User: The target is a universal stress protein from Bacillaceae: MFKRILLASDGSEHAAKATEKAVQLAQLTENSFIQVIYAVEGDSRLKSLSRDEERESRIHTTDEILKQGNVEYEITFMHGDAAKTVIQFANQNSFDLVVIGSRGLNPVKGMLLGSVSSKIAQQVTIPVLIVK

The starting nanobody, numbered sequentially along its chain, is: EVKLVESGGGLVQPGGSLRLSCAASGSVSRIRIMGWYRQTPGKQRDLVADIFKQGFIYYGDSVKGRFTISRDNTKNTVYLQMNSLKPEDTAVYYCYGQVRYSERYWGQGTQVTVSS

Predicted starting complex, target first:
Amino acid sequence: MFKRILLASDGSEHAAKATEKAVQLAQLTENSFIQVIYAVEGDSRLKSLSRDEERESRIHTTDEILKQGNVEYEITFMHGDAAKTVIQFANQNSFDLVVIGSRGLNPVKGMLLGSVSSKIAQQVTIPVLIVK
Amino acid sequence: EVKLVESGGGLVQPGGSLRLSCAASGSVSRIRIMGWYRQTPGKQRDLVADIFKQGFIYYGDSVKGRFTISRDNTKNTVYLQMNSLKPEDTAVYYCYGQVRYSERYWGQGTQVTVSS
């Protein structure tokens, strides 16, 4: 069973579907935990209240799905490139599963996977669940 | 408000070790990440290491395997053990704490110099 789940979210519809699946998996195991990572731009000089409010709005759906699922979770923003951050975080810690959406906020038509999801699937060393 | 105070910097020879400390005070329960950035003159701050509230850890590429971040939650203090120091590790090291979204609080910085 998957006890420690890493969920990468960008607030997109695909991320919402990935969140629902992560909740379902976490509910199958006692004392499971979902660490959600939202990668953000790291320039501290550009951190404004409106930007923070926008980021909160973008993760609101993810937060509501997790809350309604009654699972243990934490949503944390990390500075850095989305793919690199998720890959390195997953590979440097003891997670059982990485859960990601197939695409991000601006999907390219005709593409099976977004570039971030493709890189994560190629370079993460533990199981990756890609949710369509 | 969160207040951060670093200590432990100094001059050390290549191959040597230093241990940095960062004590947090104020609204410490709001902190989700504590960690370290470093800055050399004329460059942007680079991530050194993060430790999450849940205990997860993240290292920058150049320090992985040589540096160890740890935390004593009872003292609200984060430590950076720096081993096998190289001249390129010379920088001002800044402790930081991040609350839920992206608001970050910074310490004053402590100089680390690796030189023979």
């Amino acid at each position: 069973m998957f006890k420690r789940i890493l969920l990468a979210s960008d607030g997109s519809e695909h991320a919402a579907k990935a969140t629902e699946k992560a909740v379902q998996l976490a509910q199958l195991t006692e004392n499971s935990f979902i660490q959600v990572i939202y990668a953000v731009e790291g320039d501290s000089r550009l951190k404004s209240l409106s930007r923070d409010e926008e980021r909160e709005s973008r993760i609101h759906t993810t937060d509501e799905i997790l809350k309604q699922g009654n699972v243990e979770y934490e949503i944390t923003f990390m500075h850095g490139d989305a793919a690199k951050t998720v890959i390195q975080f997953a590979n440097q810690n003891s997670f059982d599963l990485v859960v990601i959406g197939s695409r991000g906020l601006n999907p390219v038509k005709g593409m099976l996977l977004g570039s971030v999801s493709s890189k994560i699937a190629q370079q993460v060393t533990i199981p990756v669940l890609i949710v369509k | 408000e969160v207040k951060l105070v670093e200590s432990g910097g100094g001059l050390v020879q290549p191959g040597g070790s230093l241990r940095l400390s960062c004590a947090a005070s104020g609204s410490v329960s709001r902190i989700r990440i504590m960690g370290w950035y470093r800055q050399t003159p004329g460059k942007q701050r680079d991530l050194v290491a993060d430790i999450f509230k849940q205990g997860f850890i993240y290292y920058g590429d150049s320090v992985k395997g040589r540096f160890t971040i740890s935390r004593d939650n009872t003292k609200n203090t984060v430590y950076l053990q720096m081993n096998s120091l190289k001249p390129e590790d010379t920088a001002v090291y800044y402790c930081y704490g991040q609350v839920r979204y992206s608001e970050r609080y910074w310490g004053q910085g402590t100089q680390v110099t690796v030189s023979s």

Advisor: All structures and outcomes here are computed, with no measured affinities behind them.

User: The first step changes the nanobody by R32→K/I57→N/Q98→N/S102→I. On the target, R32 forms a salt bridge with E74, I57 and Q98 make backbone hydrogen bonds with N93 and F77 respectively, and S102 grazes D52. What happens?

Advisor: Predicted affinity decreases sharply, so the starting design remains the running best. The variant has no reliable placement on the target, leaving the cause unclear.

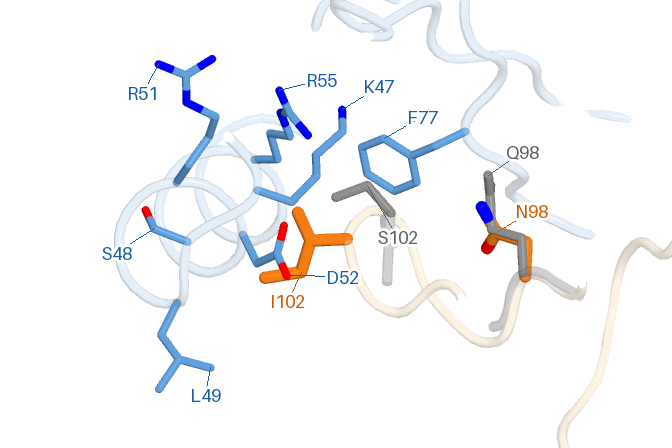
S102→I and Q98→N overlaid on the earlier pose near target D52 and F77, with old side chains gray, new ones orange and target residues blue. In every panel, a dashed line is a polar contact in that particular model; the discussion ignores those that don't recur across predictions.

User: Next is R32→H/F52→R/Y58→R/Y59→V. Besides R32's salt bridge, this involves F52 against target Q35, T76, M78 and F89, Y58 against M78, T85, Q88 and F89, and Y59's backbone bond to Q92.

Advisor: The calculation strongly disfavors it. Again no dependable pose emerges. Two charged arginines may be poor substitutes for rings covering the target's nonpolar M78 and F89.

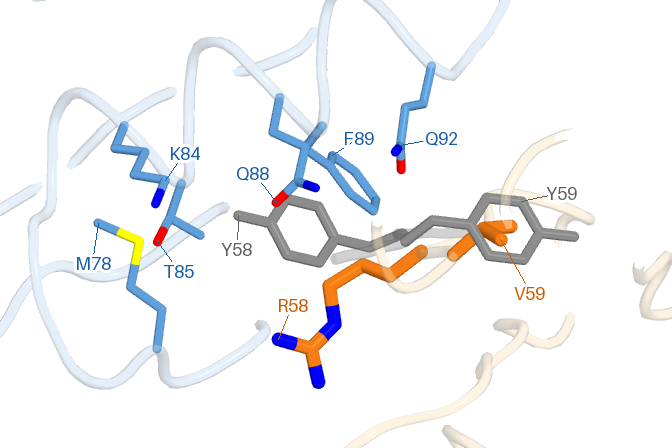
Y58→R and Y59→V near target M78, Q88, F89 and Q92.

User: What about Q54→E/Y58→N/S102→G/R104→K? Q54 rests on target F33, Y58 hydrogen-bonds to Q88 within its patch, and S102 and R104 brush D52 and H79.

Advisor: Predicted affinity is lower. N58 keeps only target F89, E54 sits near the like-charged target E74, and the nanobody's D61 loses its links to K84 and Q88. Reduced packing and repulsion plausibly both contribute.

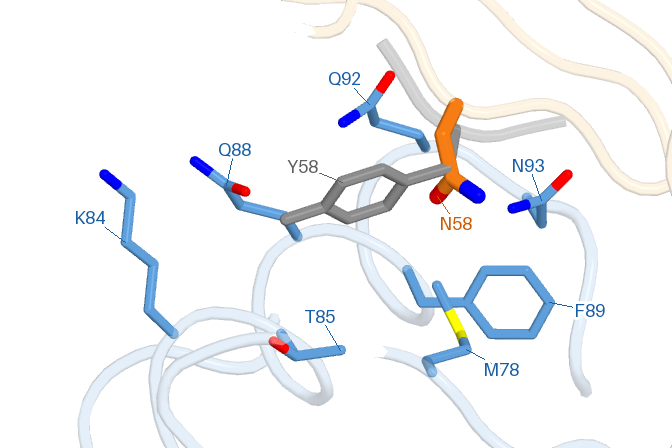
Y58→N beside target M78, T85, Q88 and F89.

User: And I57→F/E103→N? I57 has its backbone bond to target N93, while E103 has no persistent partner.

Advisor: Predicted affinity increases, and this becomes the running best. F57 keeps the bond and lays its ring against target Q92, while N103 grazes D52. Added packing may help, as may removing a negative charge near that aspartate.

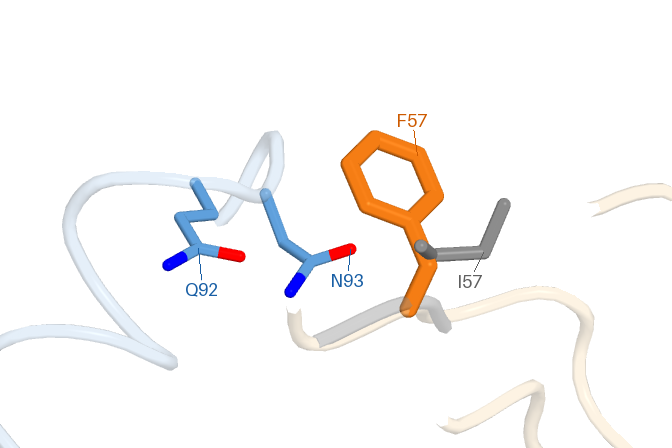
I57→F beside target Q92 and N93.

User: From there, how does I33→R/Y58→W fare? I33 touches target T76, and Y58 covers the M78 and F89 patch while bonding to Q88.

Advisor: It is disfavored by the calculation. W58 covers the same patch without the Q88 hydrogen bond. R33 bonds to the backbone of target F77, while the nanobody's Q98 loses that link, so the exchange of polar contacts may be a net loss in this pose.

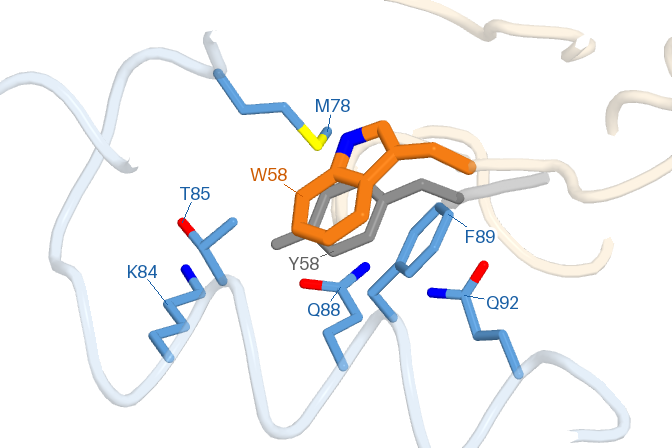
Y58→W against target M78, T85, Q88 and F89.

User: Consider Q54→D/R100→F. Q54 lies against target F33, and R100 has no stable contact in the running best.

Advisor: Predicted affinity is much lower. The shorter D54 hardly reaches target F33, and F100 meets I75. Adding a negative charge while removing a positive one may suit the target's nearby acidic residues poorly.

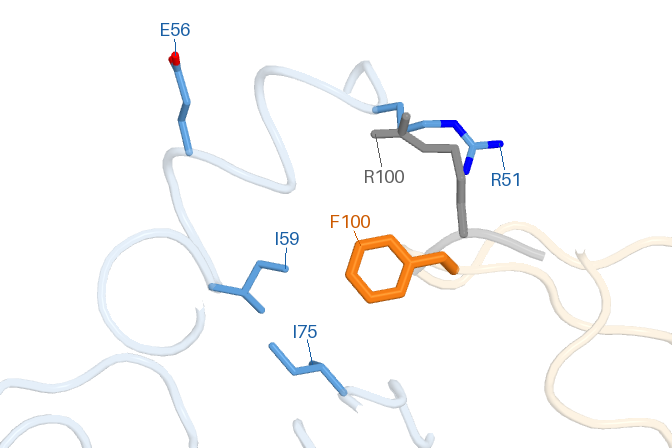
R100→F near target E56, I59 and I75.

User: What does R32→Y/S102→T do? R32 pairs with target E74, and S102 skims D52 and R55.

Advisor: It is predicted to be tolerated, with about the same affinity, and is not carried forward. Y32 packs against target E74 instead, and T102 remains peripheral, suggesting that the salt bridge is dispensable.

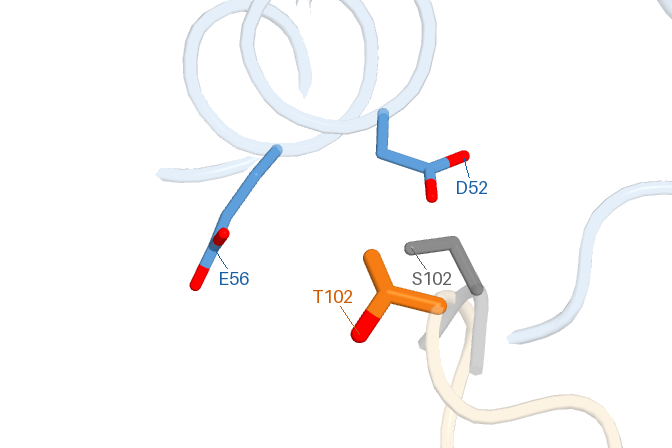
S102→T near target D52 and E56, with the old binder overlaid on the new pose.

User: Then comes F57→L/Y101→W. F57 leans on target Q92, and Y101 on E56, I59 and F77.

Advisor: Predicted affinity is essentially unchanged, and the running best stands. L57 loses the Q92 packing, while W101 spreads across target I59, H60, D63, I75 and F77. A loss and a gain may cancel.

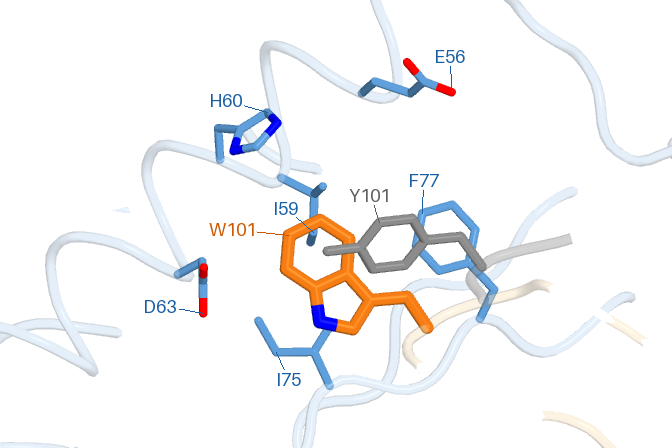
Y101→W among target I59, H60, D63, I75 and F77.

User: Suppose the step is Y101→S/R104→H. Y101 has those same partners, and R104 touches target H79 and bonds to the backbone of S44.

Advisor: Predicted affinity decreases. Both new residues only graze the target, so the likely cost is giving up contacts with too little in return, although the nanobody's W106 does reach target L46.

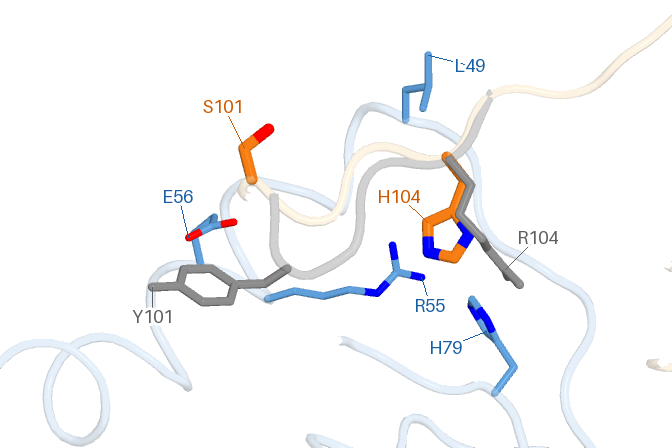
Y101→S and R104→H near target R55, E56 and H79, with the old binder overlaid on the new pose.

User: How about F57→I/Y59→H? Their backbones bond to target N93 and Q92 respectively, and F57's ring also touches Q92.

Advisor: This pair is predicted to be damaging. Both backbone bonds survive, but I57 lacks the Q92 packing. That fits a useful role for the ring, though H59 could share responsibility.

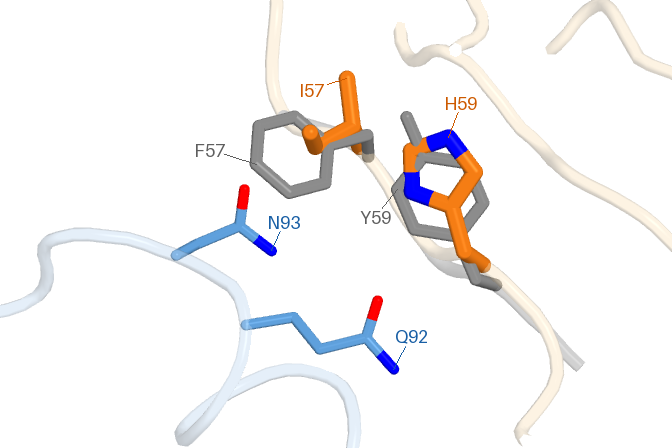
F57→I and Y59→H beside target Q92 and N93.

User: Next, Q98→H/N103→W. Q98 bonds to the backbone of target F77, and N103 lightly touches D52.

Advisor: There is a large decrease in predicted affinity. H98 loses the bond, W103 finds no lasting partner, and the nanobody's Y58 slips off target T85. Glutamine's reach may matter in this pose, and the tryptophan adds bulk with no evident benefit.

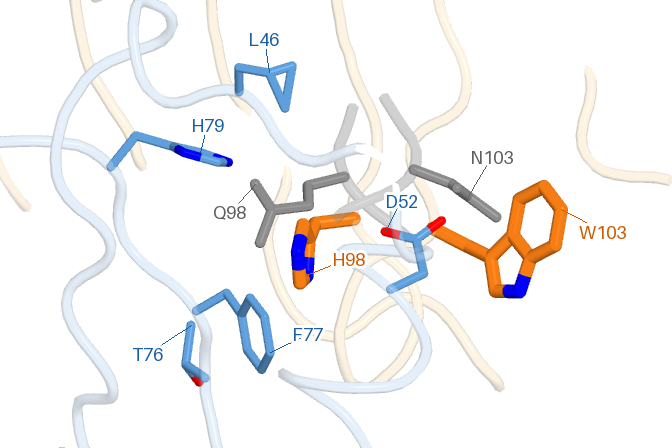
Q98→H and N103→W near target D52 and F77.

User: What of F56→Y/Y58→D/S102→A/R104→D? F56 nestles among target R4, F33, Q35, F89, N93 and F95. Y58 covers the M78 and F89 patch, S102 skims D52 and R55, and R104 meets S44 and H79.

Advisor: The calculation disfavors the combination. D58 keeps only M78 of its patch, and Y56 loses target R4 and F33. New polar links, including D58 to target Q92 and D104 to R55, apparently cannot repay the lost aromatic packing.

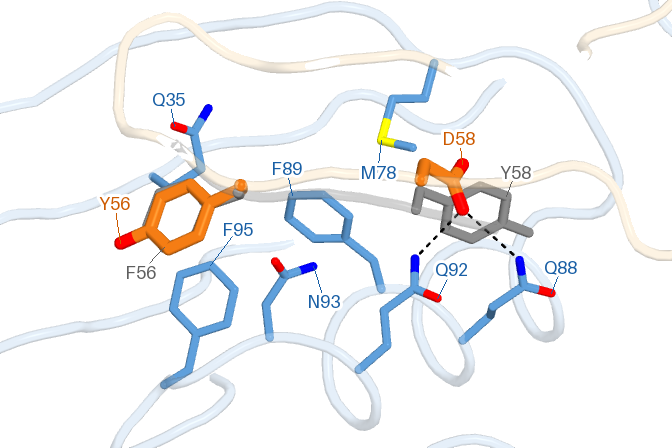
F56→Y and Y58→D near target Q35, M78, F89, Q92 and F95.

User: And Y58→W/Q98→V, where the old residues hydrogen-bond to target Q88 and F77 respectively?

Advisor: Predicted affinity is lower. W58 retains the packing, but both bonds vanish, and the pose shifts so that the nanobody's F52 leaves target I37 and M78. Valine cannot make glutamine's side-chain hydrogen bond, which may be part of the cost.

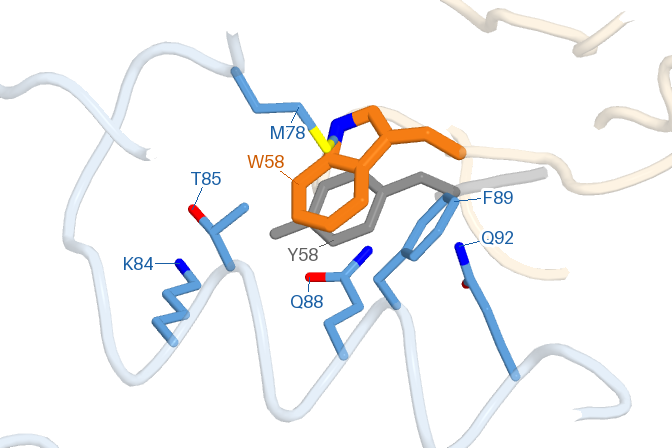
Y58→W near target M78, T85, Q88 and F89.

User: Now take F52→N/Y58→W/Y101→K/R104→P. F52 contacts target Q35, I37, T76, M78 and F89, and Y58 its usual patch. Y101 meets E56, I59 and F77, and R104 meets S44 and H79.

Advisor: Predicted affinity increases greatly, making this the running best. The pose shifts: N52 hydrogen-bonds to target Q35, W58 holds the patch, K101 lies against E56, and P104 against L49. The nanobody's framework joins in, with Y37 on target L46 and L49, and L47 on target R45.

This added nonpolar surface may explain the gain. W58 appeared in two disfavored variants, so its value probably depends on its neighbors, and no single replacement can take the credit.

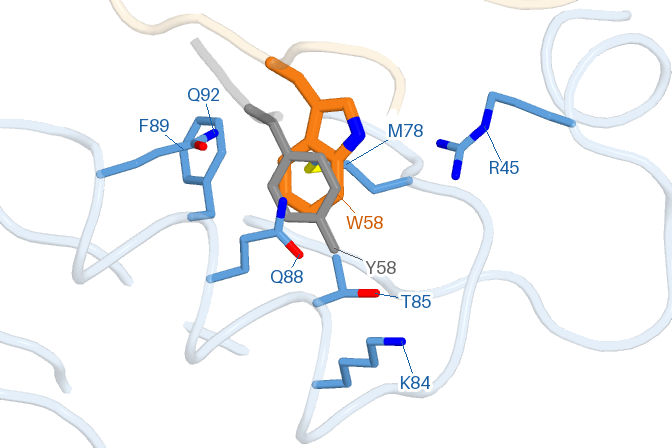
Y58→W with target R45, M78, T85, Q88 and F89.

User: On that design, what does I33→R/F56→Y give? I33 now only brushes target T76, and F56 remains in its site around F33, F89 and F95.

Advisor: The pair is predicted to be advantageous and becomes the running best. Y56 keeps the same partners, and R33 touches the target only lightly. The nanobody's N52 gains a hydrogen bond to target E74 as R32 loses its salt bridge there. The contacts do not clearly explain the gain, and both replacements appeared earlier in disfavored combinations.

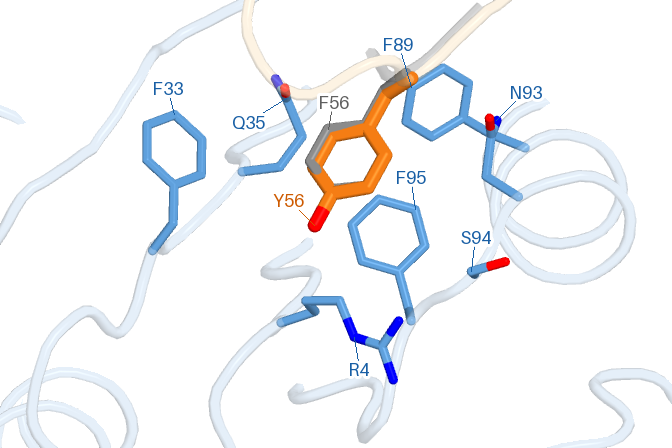
F56→Y among target R4, F33, Q35, F89, N93 and F95.

User: What about R32→K/G55→R/F57→P/S102→R? R32 rests on target E74, G55 skims N93, F57 packs and makes backbone bonds with Q92 and N93, and S102 grazes L49 and R51.

Advisor: It is predicted to be severely damaging, and no trustworthy pose results. Proline has no backbone NH to donate, and replacing glycine may strain the CDR2 turn, but these explanations are tentative.

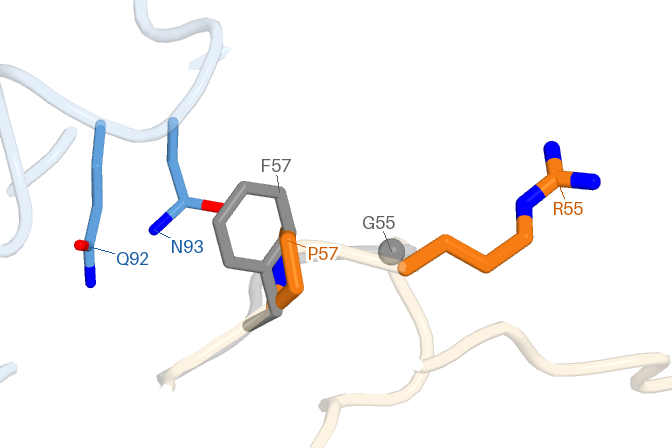
F57→P and G55→R overlaid on the earlier pose near target Q92 and N93.

User: And Y56→F/W58→F? Y56 occupies the site around target F33 and F95, and W58 covers M78, T85, Q88 and F89.

Advisor: Predicted affinity decreases, so the running best stays. F56 keeps the same partners, but the smaller F58 no longer reaches target T85. Reduced coverage may be responsible, or the missing hydroxyl at 56.

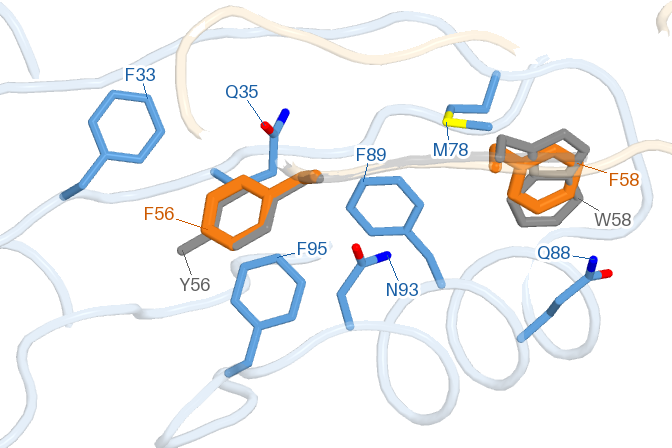
Y56→F and W58→F near target F33, M78, Q88, F89 and F95.

User: Which design is best overall, and what does this target want?

Advisor: The best carries I33→R/F52→N/F56→Y/I57→F/Y58→W/Y101→K/E103→N/R104→P. Its predicted affinity is far higher than the start's, and its interface is modelled with confidence: EVKLVESGGGLVQPGGSLRLSCAASGSVSRIRRMGWYRQTPGKQRDLVADINKQGYFWYGDSVKGRFTISRDNTKNTVYLQMNSLKPEDTAVYYCYGQVRKSNPYWGQGTQVTVSS

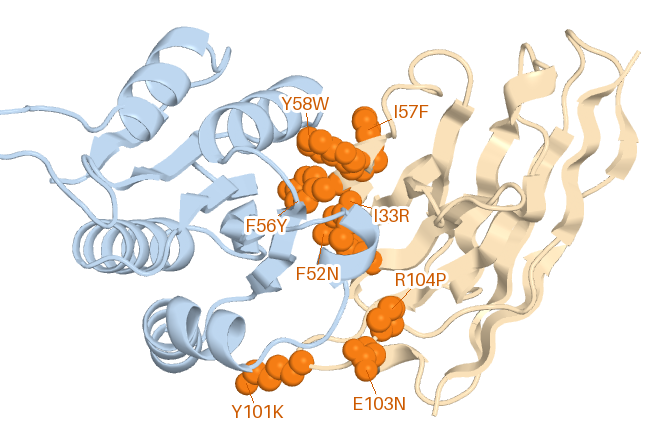
The final complex, with the target pale blue, the binder pale orange and side chains that differ from the start as orange spheres.

The predictions favor an aromatic CDR2. In the final pose, that means tyrosine at 56 among target F33, F89 and F95, phenylalanine at 57 with its backbone free to bond to Q92 and N93, and tryptophan at 58 over M78 and F89. Beside them, a small polar N52 bonds to target Q35 and E74.

They also favor covering target L46 and L49 with ring-bearing side chains, supplied by the nanobody's Y37, Y96, P104 and W106. Positive residues at 100 and 101 complement target E56 and D63, although K101 also lies near the like-charged target K67.

The calculations argue against small or charged residues at 58, acids at 54, proline at 57 and replacing Q98, though each was tried only alongside other changes. Replacements are best judged in combination, since one that appears in a disfavored design can belong to a favored one once the pose shifts.